Side-chain replacements in a minibinder against [ribosomal protein bS18]-alanine N-acetyltransferase

Target acetyltransferase: MAPAGLHIEPGQIHDANELARIHAKGFYRGWPGVEFVSFLEDRHCSVYVACDAKRRIAGFALIRAVADEAELLTIAVDPKWRGKKIGHALLKAVFEDLMMSPITRMFLEVEEQNTAAIKLYTRHGFSTISSRKGYYAKADGSAATALVMSRDLG

Starting 93-residue minibinder: SRALLKRYQKAAKIALEKVAKKEGLDKEKYKDYLDPNRELTPEDAQKIIDIFEELIIKNAGGNKIPLNQLKKNKEDFIELKELIKEYRKERKQ

Co-folded model of the target and the binder:
């Protein structure tokens, strides 16, 4: 269930710059608006936005689904909305939407030190299946290990 | 590639079965496409596209599956049809 005053709906092309703004607040290498335009135009990609009645976006999730597998490419919540379970609501909406799809497995990659995100994903049935050393570039010039997590669907 | 085509074939059958059961379609309209040993042809894919098109047209509030999902399923079958055709051309070279 989405937090009070918010609902989950599809992202639109005109959301791209706002998605980029939110993304940049949560990630060292935030994606620009033109990347989000490309994702929003890609029939294999789906964007889920959490927004209020005036369509102010609190957070979003970006999924890519091909054949029987999907990947969570990113999930981001505007810090102003932190602590309101928006990440949980976004993931729940994604899984509900995929119920009638042929998707049988979902994957994601997450920095091993991002314990909050890992906790969220574990709560939603994801488990670690591998790791990749040196996958993420960090601001201090070092590299971090990525965890690959997956979950079975349906 | 051949591996990708196999994944699309599998996904297509899963999608067809889920939609057909939820919408209450007559089993005789779709059951033969679900055989795990049947490799769907472009002609099979087109007949399944036609099934989804019928469901989309009749979605005047009576369908149990959201219209967006039906349209996505139809587009996946269109892509499958084209992948099969492309694979056949590559084998003939």
């Amino acid at each position: 269930m989405a937090p009070a005053g918010l609902h989950i709906e599809p992202g639109q092309i005109h959301d791209a710059n706002e998605l980029a703004r939110i993304h940049a607040k949560g990630f060292y290498r935030g994606w620009p608006g033109v990347e989000f335009v490309s994702f929003l135009e890609d029939r294999h990609c789906s964007v889920y936005v959490a927004c209020d009645a005036k369509r102010r976006i609190a957070g979003f999730a970006l999924i890519r689904a091909v054949a029987d597998e999907a990947e969570l490419l990113t999930i981001a919540v505007d810090p102003k909305w932190r602590g309101k379970k928006i990440g949980h609501a976004l993931l729940k909406a994604v899984f509900e939407d995929l119920m009638m799809s042929p998707i049988t497995r979902m994957f994601l990659e997450v920095e091993e030190q991002n314990t909050a995100a890992i906790k969220l994903y574990t709560r939603h049935g994801f488990s670690t299946i591998s790791s990749r050393k040196g996958y993420y570039a960090k601001a201090d010039g070092s590299a971090a290990t990525a965890l690959v997590m997956s979950r079975d669907l349906g | 590639s051949r591996a990708l085509l196999k994944r699309y074939q599998k996904a297509a059958k899963i999608a067809l079965e889920k939609v057909a059961k939820k919408e209450g379609l007559d089993k005789e309209k779709y059951k033969d496409y679900l055989d795990p040993n049947r490799e769907l042809t472009p002609e099979d894919a087109q007949k399944i596209i036609d099934i989804f098109e019928e469901l989309i047209i009749k979605n005047a509030g009576g369908n149990k599956i959201p219209l967006n999902q039906l349209k996505k399923n139809k587009e996946d079958f269109i892509e499958l049809k084209e992948l099969i055709k492309e694979y056949r051309k590559e084998r003939k070279q």

The starting binder used two helices. Helix 1 lay along target Val66 to Glu69 and Met99 to Pro102, while helix 4 touched target Met100 and formed salt bridges with target Arg43. All structures and binding changes here were computed from modelled interfaces, and none was measured.

The first design combined p.Tyr8His and p.Ala15Ser in helix 1 and came out behind the start in the prediction. Binder Tyr8 had rested against target Val66 and Ala67, and binder Ala15 against target Pro102. More polar side chains may suit these nonpolar surfaces less well, but the variant could not be placed reliably.

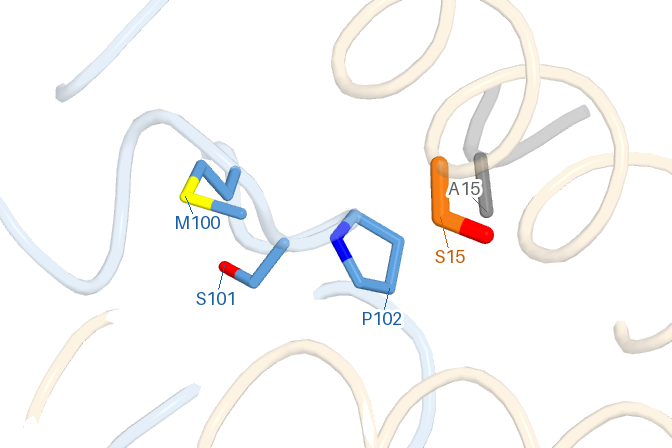
The p.Ala15Ser replacement, with the old side chain gray, the new one orange, and target Met100, Ser101 and Pro102 blue. Only one of the repeated predictions is pictured each time, with dashes for its possible hydrogen bonds; the text follows the consensus of the predictions, so the two can differ.

With p.Tyr8Gln, p.Ile14Leu and p.Asp76Glu, predicted affinity fell sharply. The aromatic ring beside target Val66 and Ala67 was gone, the side chain against target Pro102 was reshaped, and the acid paired with target Arg43 was lengthened. Without a trustworthy new structure, the blame could not be divided.

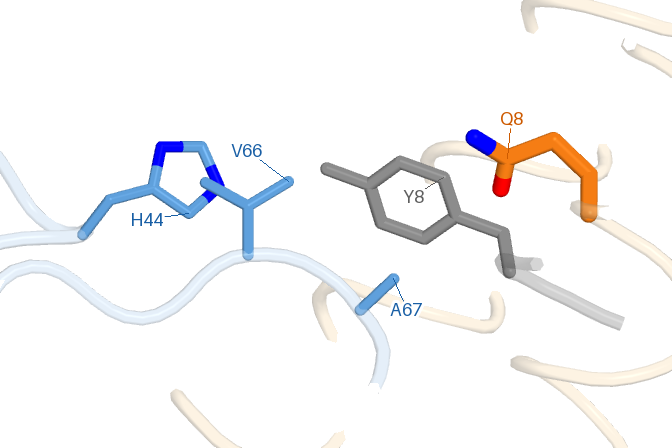
The p.Tyr8Gln replacement overlaid on the earlier pose, near target His44, Val66 and Ala67.

The pair p.Ala15Met and p.Lys22Leu gave a much poorer predicted binder. These helix 1 positions had contacted target Pro102 and Met100, respectively. Methionine may have been too large for alanine's place, although no dependable binding mode emerged to show it.

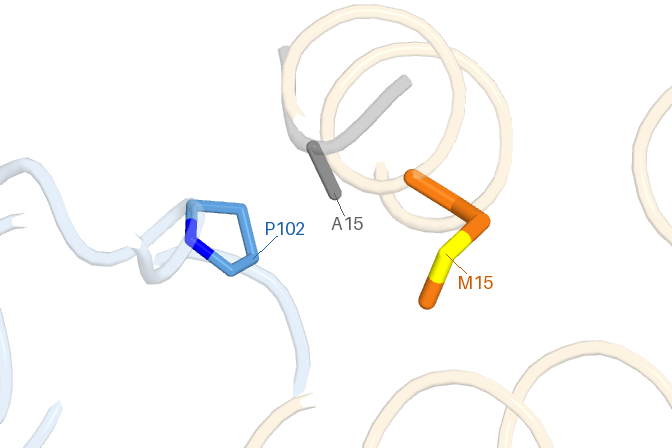
The p.Ala15Met replacement beside target Pro102, superimposed on the earlier pose.

Next, p.Ala11Met, p.Ala15Phe and p.Glu75Trp produced a large predicted loss. Both binder alanines had touched target Pro102, with Ala11 also meeting target Ala67 and Asp68. Small side chains let a helix approach closely, so crowding seemed plausible, but the new placement was uncertain.

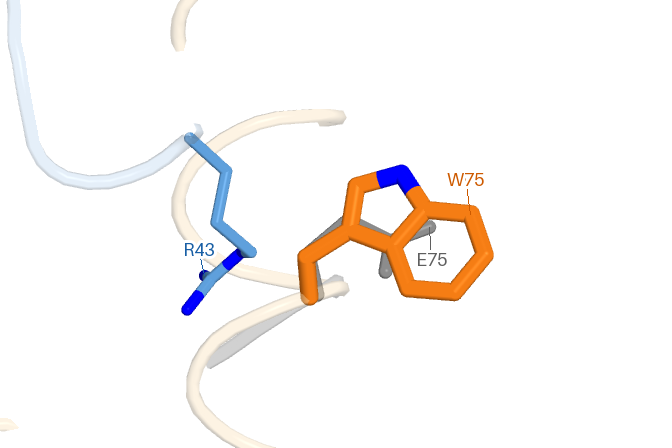
The p.Glu75Trp replacement and target Arg43, overlaid on the earlier pose.

A design carrying p.Ala15Val and p.Ile65Gly finished far behind in the prediction and had no reliable orientation. Valine added a branch where alanine had met target Pro102. Glycine removed the side chain that had contacted target Met100 and may also have loosened helix 4.

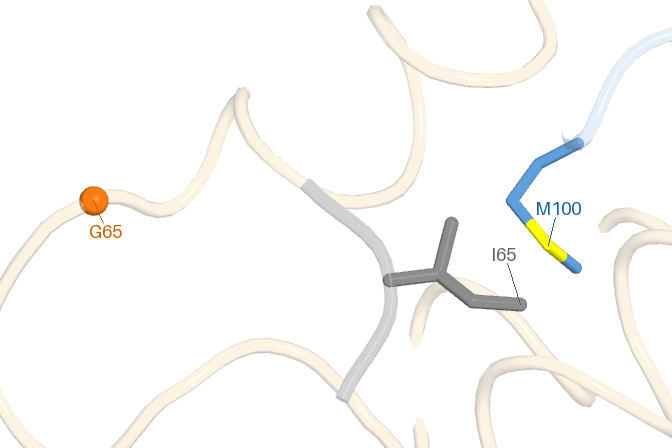
The p.Ile65Gly replacement near target Met100, superimposed on the earlier pose.

Predicted affinity fell steeply with p.Val19Ile and p.Glu75Trp. Binder Val19 had made no consistent target contact, and Glu75 had only grazed target Arg43. The variant had no convincing placement, and the old contacts did not explain the loss.

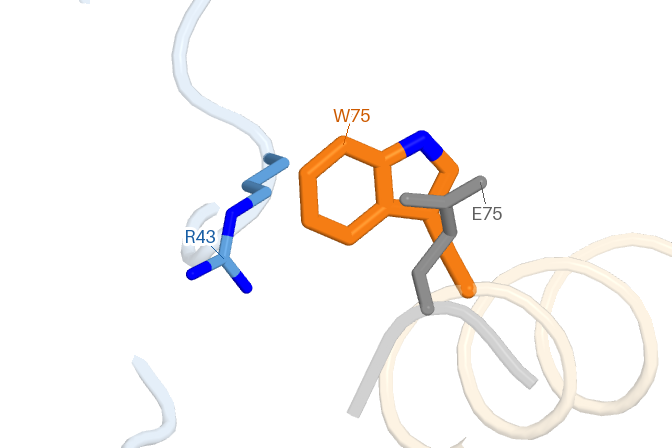
The p.Glu75Trp replacement beside target Arg43.

Two helix 4 replacements, p.Pro66Arg and p.Gln69Arg, brought a large predicted gain and made this the best design so far. Binder Arg66 reached target Met100, where proline had made no lasting contact. Binder Arg69 kept glutamine's contact with Met100, added target Ser101 and formed a salt bridge with target Asp97.

Arginine probably suited this patch because its long stem can lie against methionine while its charged tip reaches an acid. Removing proline may also have helped the helix, and neither replacement was tested alone. Elsewhere, helix 1 gained packing against target Met99, Ser101 and Thr104, while binder Arg7 lost its salt bridges and backbone hydrogen bond.

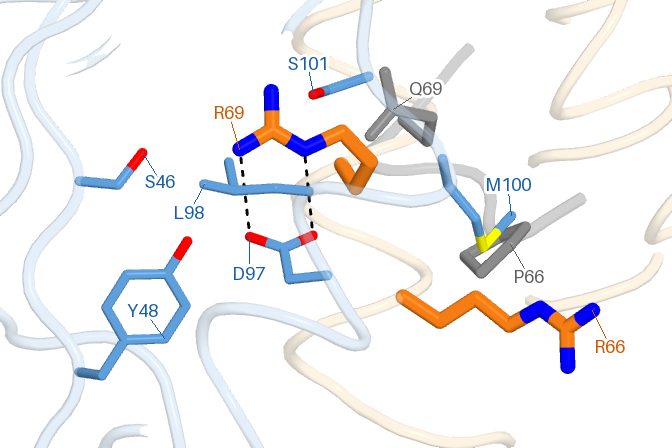
The p.Gln69Arg and p.Pro66Arg replacements, with target residues including Asp97, Met100 and Ser101.

On that background, p.Ile14Met, p.Lys64Arg and p.Asn68Met left predicted affinity essentially unchanged and were not kept. Binder Arg64 preserved lysine's salt bridge with target Glu9. Binder Met68 extended its contact from target Pro10 to Ser46 and Tyr48, while binder Met14 drew away from target Pro102 and Thr104. These effects may have cancelled.

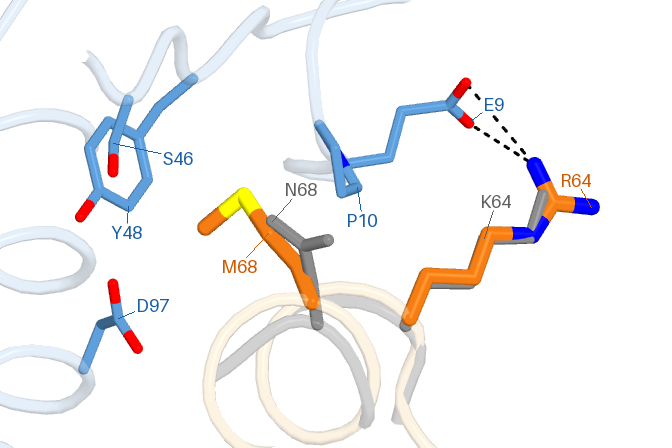
The p.Asn68Met and p.Lys64Arg replacements, with target Glu9, Pro10, Ser46, Tyr48 and Asp97.

The combination of p.Ala3Glu, p.Lys18Arg and p.Glu75Leu came out ahead in the prediction, and all three were carried forward. In helix 1, Lys18 had hydrogen-bonded to the backbone of target Ser101 and Ile103. Arginine kept those bonds and also reached the backbone of target Leu98 and Leu153, as its broad guanidinium group can serve several carbonyls at once. That was the likeliest cause, since binder position 3 stayed off the interface and position 75 still only brushed target Arg43.

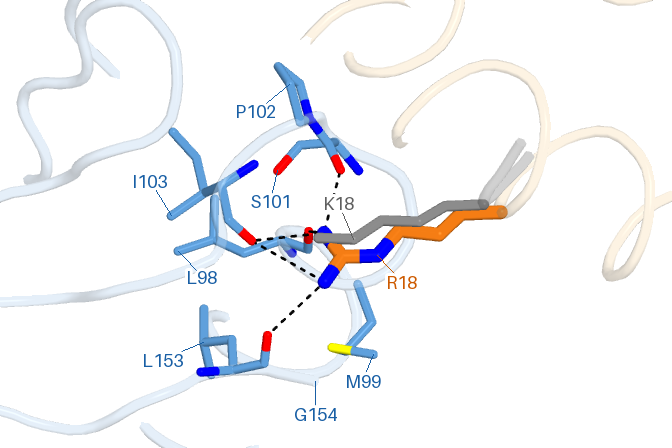
The p.Lys18Arg replacement among target residues including Leu98, Ser101, Ile103 and Leu153.

Adding p.Lys27Leu and p.Arg66Lys made a far poorer predicted binder than the best design so far. Position 27, in helix 2, had no regular target contact in either form. Binder Lys66 kept arginine's charge but lost its contact with target Met100, suggesting that packing mattered more than charge here. Binder Lys22 also left Met100, and binder Ala15 left target Ser101 and Pro102, though helix 1 gained other contacts.

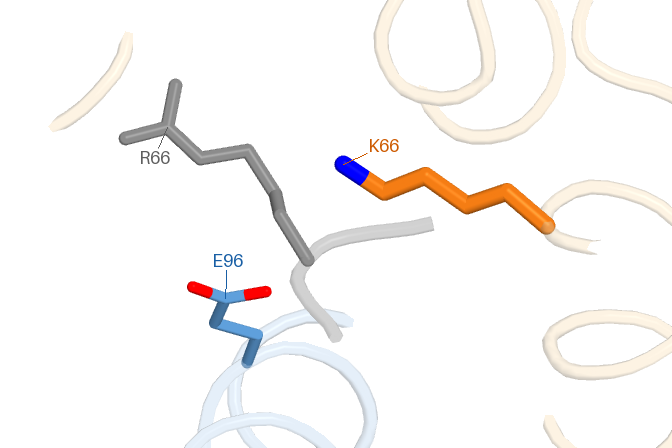
The p.Arg66Lys replacement near target Glu96, with the old binder overlaid on the new pose.

For p.Ile65Trp with p.Arg66Asn, the predicted loss was large. Binder Trp65 retained isoleucine's contacts with target Ile8, Glu9, Pro10, Tyr48 and Asp97 and added a hydrogen bond to the Ile8 backbone. Binder Asn66 still touched target Met100. The contacts therefore did not explain the result, although tryptophan may have fitted awkwardly or asparagine covered methionine poorly.

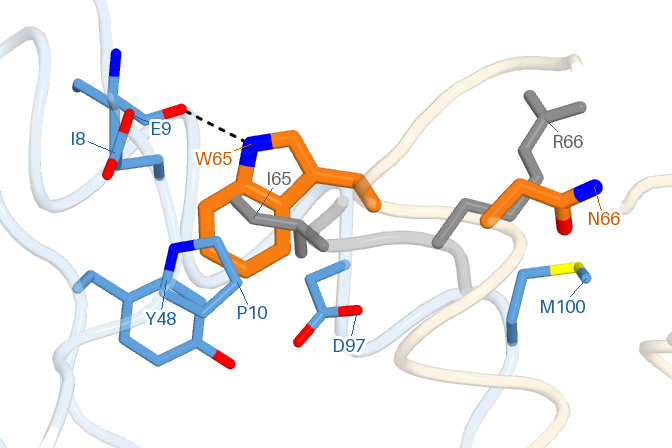
The p.Ile65Trp and p.Arg66Asn replacements, with target Ile8, Glu9, Pro10, Tyr48, Asp97 and Met100.

The reversions p.Arg18Lys and p.Leu75Glu, together with p.Ile84Leu, came out behind in the prediction. Binder Lys18 gave up the backbone bonds to target Leu98 and Leu153, while binder position 75 remained marginal and position 84 stayed off the interface. This supported a role for Arg18 without isolating it.

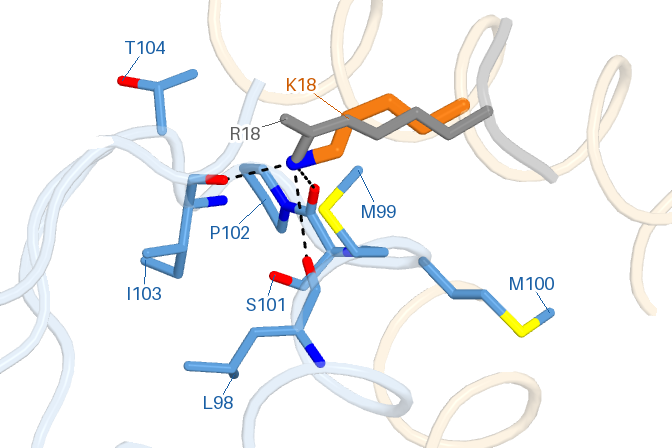
The p.Arg18Lys replacement beside target Leu98 through Thr104.

After p.Ala11Leu, p.Val19Ser and p.Lys64Met, predicted affinity fell a long way. Binder Leu11 pressed against target Ala67, Asp68 and Pro102, which alanine had only skimmed in the best design so far. However, binder Met64 lost the salt bridge to target Glu9 and the contact with Pro10, and binder Ser19 put a polar group where valine had come to meet target Met100. Either could have outweighed the added packing, or leucine itself may have been too bulky.

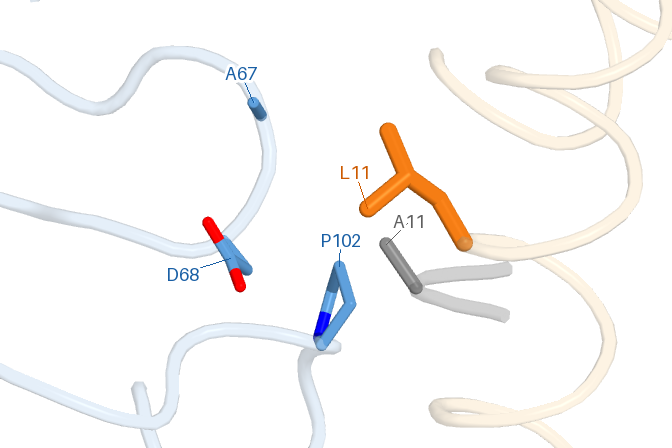
The p.Ala11Leu replacement with target Ala67, Asp68 and Pro102.

With p.Ile14Thr and p.Arg66Phe, predicted affinity rose, and this became the best design so far. Binder Thr14 only lightly touched target Pro102 and Thr104, where isoleucine had packed. Binder Phe66 kept the contact with target Met100, which binder Arg18 now also reached. Aromatic rings pair well with methionine, making Phe66 a plausible source of the gain, though threonine may have contributed.

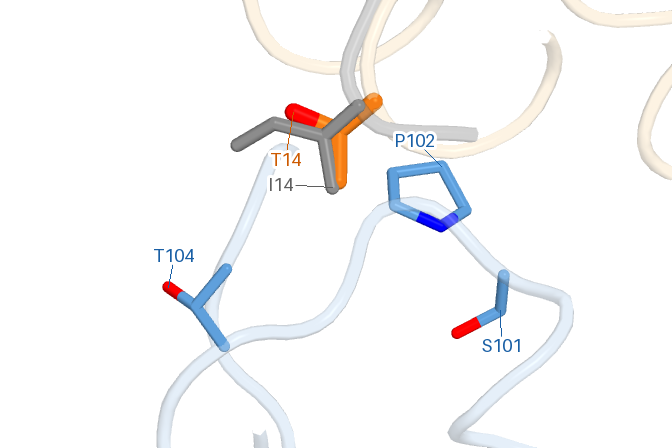
The p.Ile14Thr replacement with target Ser101, Pro102 and Thr104.

Introducing p.Arg18Val and p.Leu75Phe put the design far behind in the prediction, with no credible binding mode. Valine's side chain cannot make arginine's hydrogen bonds to the target backbone. That seemed a likelier cause than the change at binder position 75, which had scarcely met target Arg43.

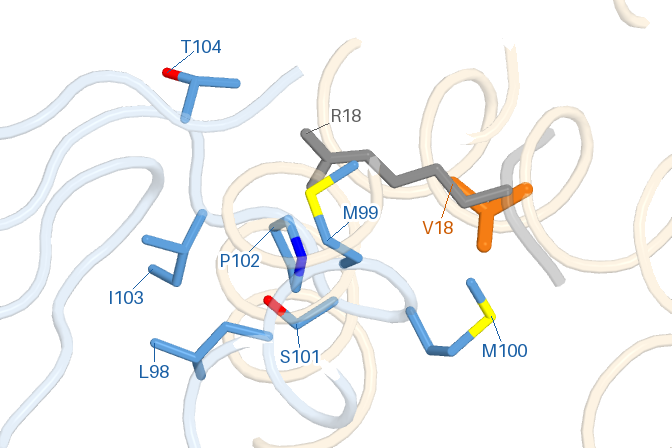
The p.Arg18Val replacement overlaid on the earlier pose, beside target Leu98 through Thr104.

The best design overall carried p.Ala3Glu, p.Ile14Thr, p.Lys18Arg, p.Pro66Phe, p.Gln69Arg and p.Glu75Leu. It was a far better predicted binder than the start, with a confidently modelled interface.

Final sequence: SRELLKRYQKAAKTALERVAKKEGLDKEKYKDYLDPNRELTPEDAQKIIDIFEELIIKNAGGNKIFLNRLKKNKLDFIELKELIKEYRKERKQ

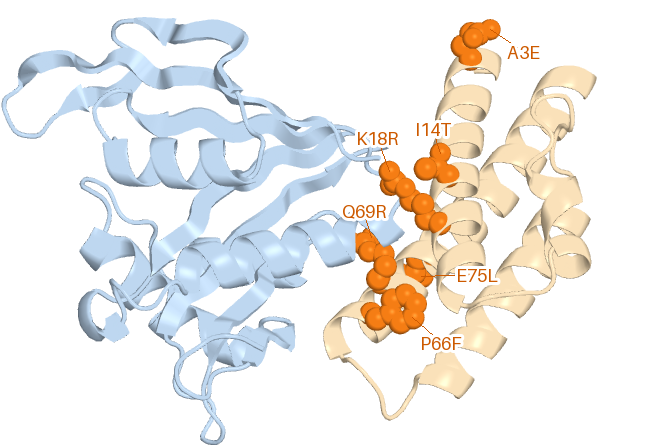
The whole final complex, with the target pale blue, the binder pale orange and side chains that differ from the start as orange spheres.

The predictions favored a binder that surrounded target Met100 and anchored itself nearby with polar contacts. On the binder, that meant arginine at 18 for the target backbone, arginine at 69 for target Asp97, and a broad side chain at 66, preferably phenylalanine, joining Val19 and Lys22 against Met100. Binder Tyr8, Ala11 and Ala15 seated helix 1 along target Ala67 and Pro102. Binder Lys64 and Ile65 covered the patch around target Pro10, while binder Asp76 and Glu79 paired with target Arg43.

The predictions disfavored designs with larger residues at binder positions 11 or 15, histidine or glutamine at 8, valine at 18, methionine at 64, glycine or tryptophan at 65, or lysine or asparagine at 66. Because the replacements always came in groups, each of these preferences remained an inference.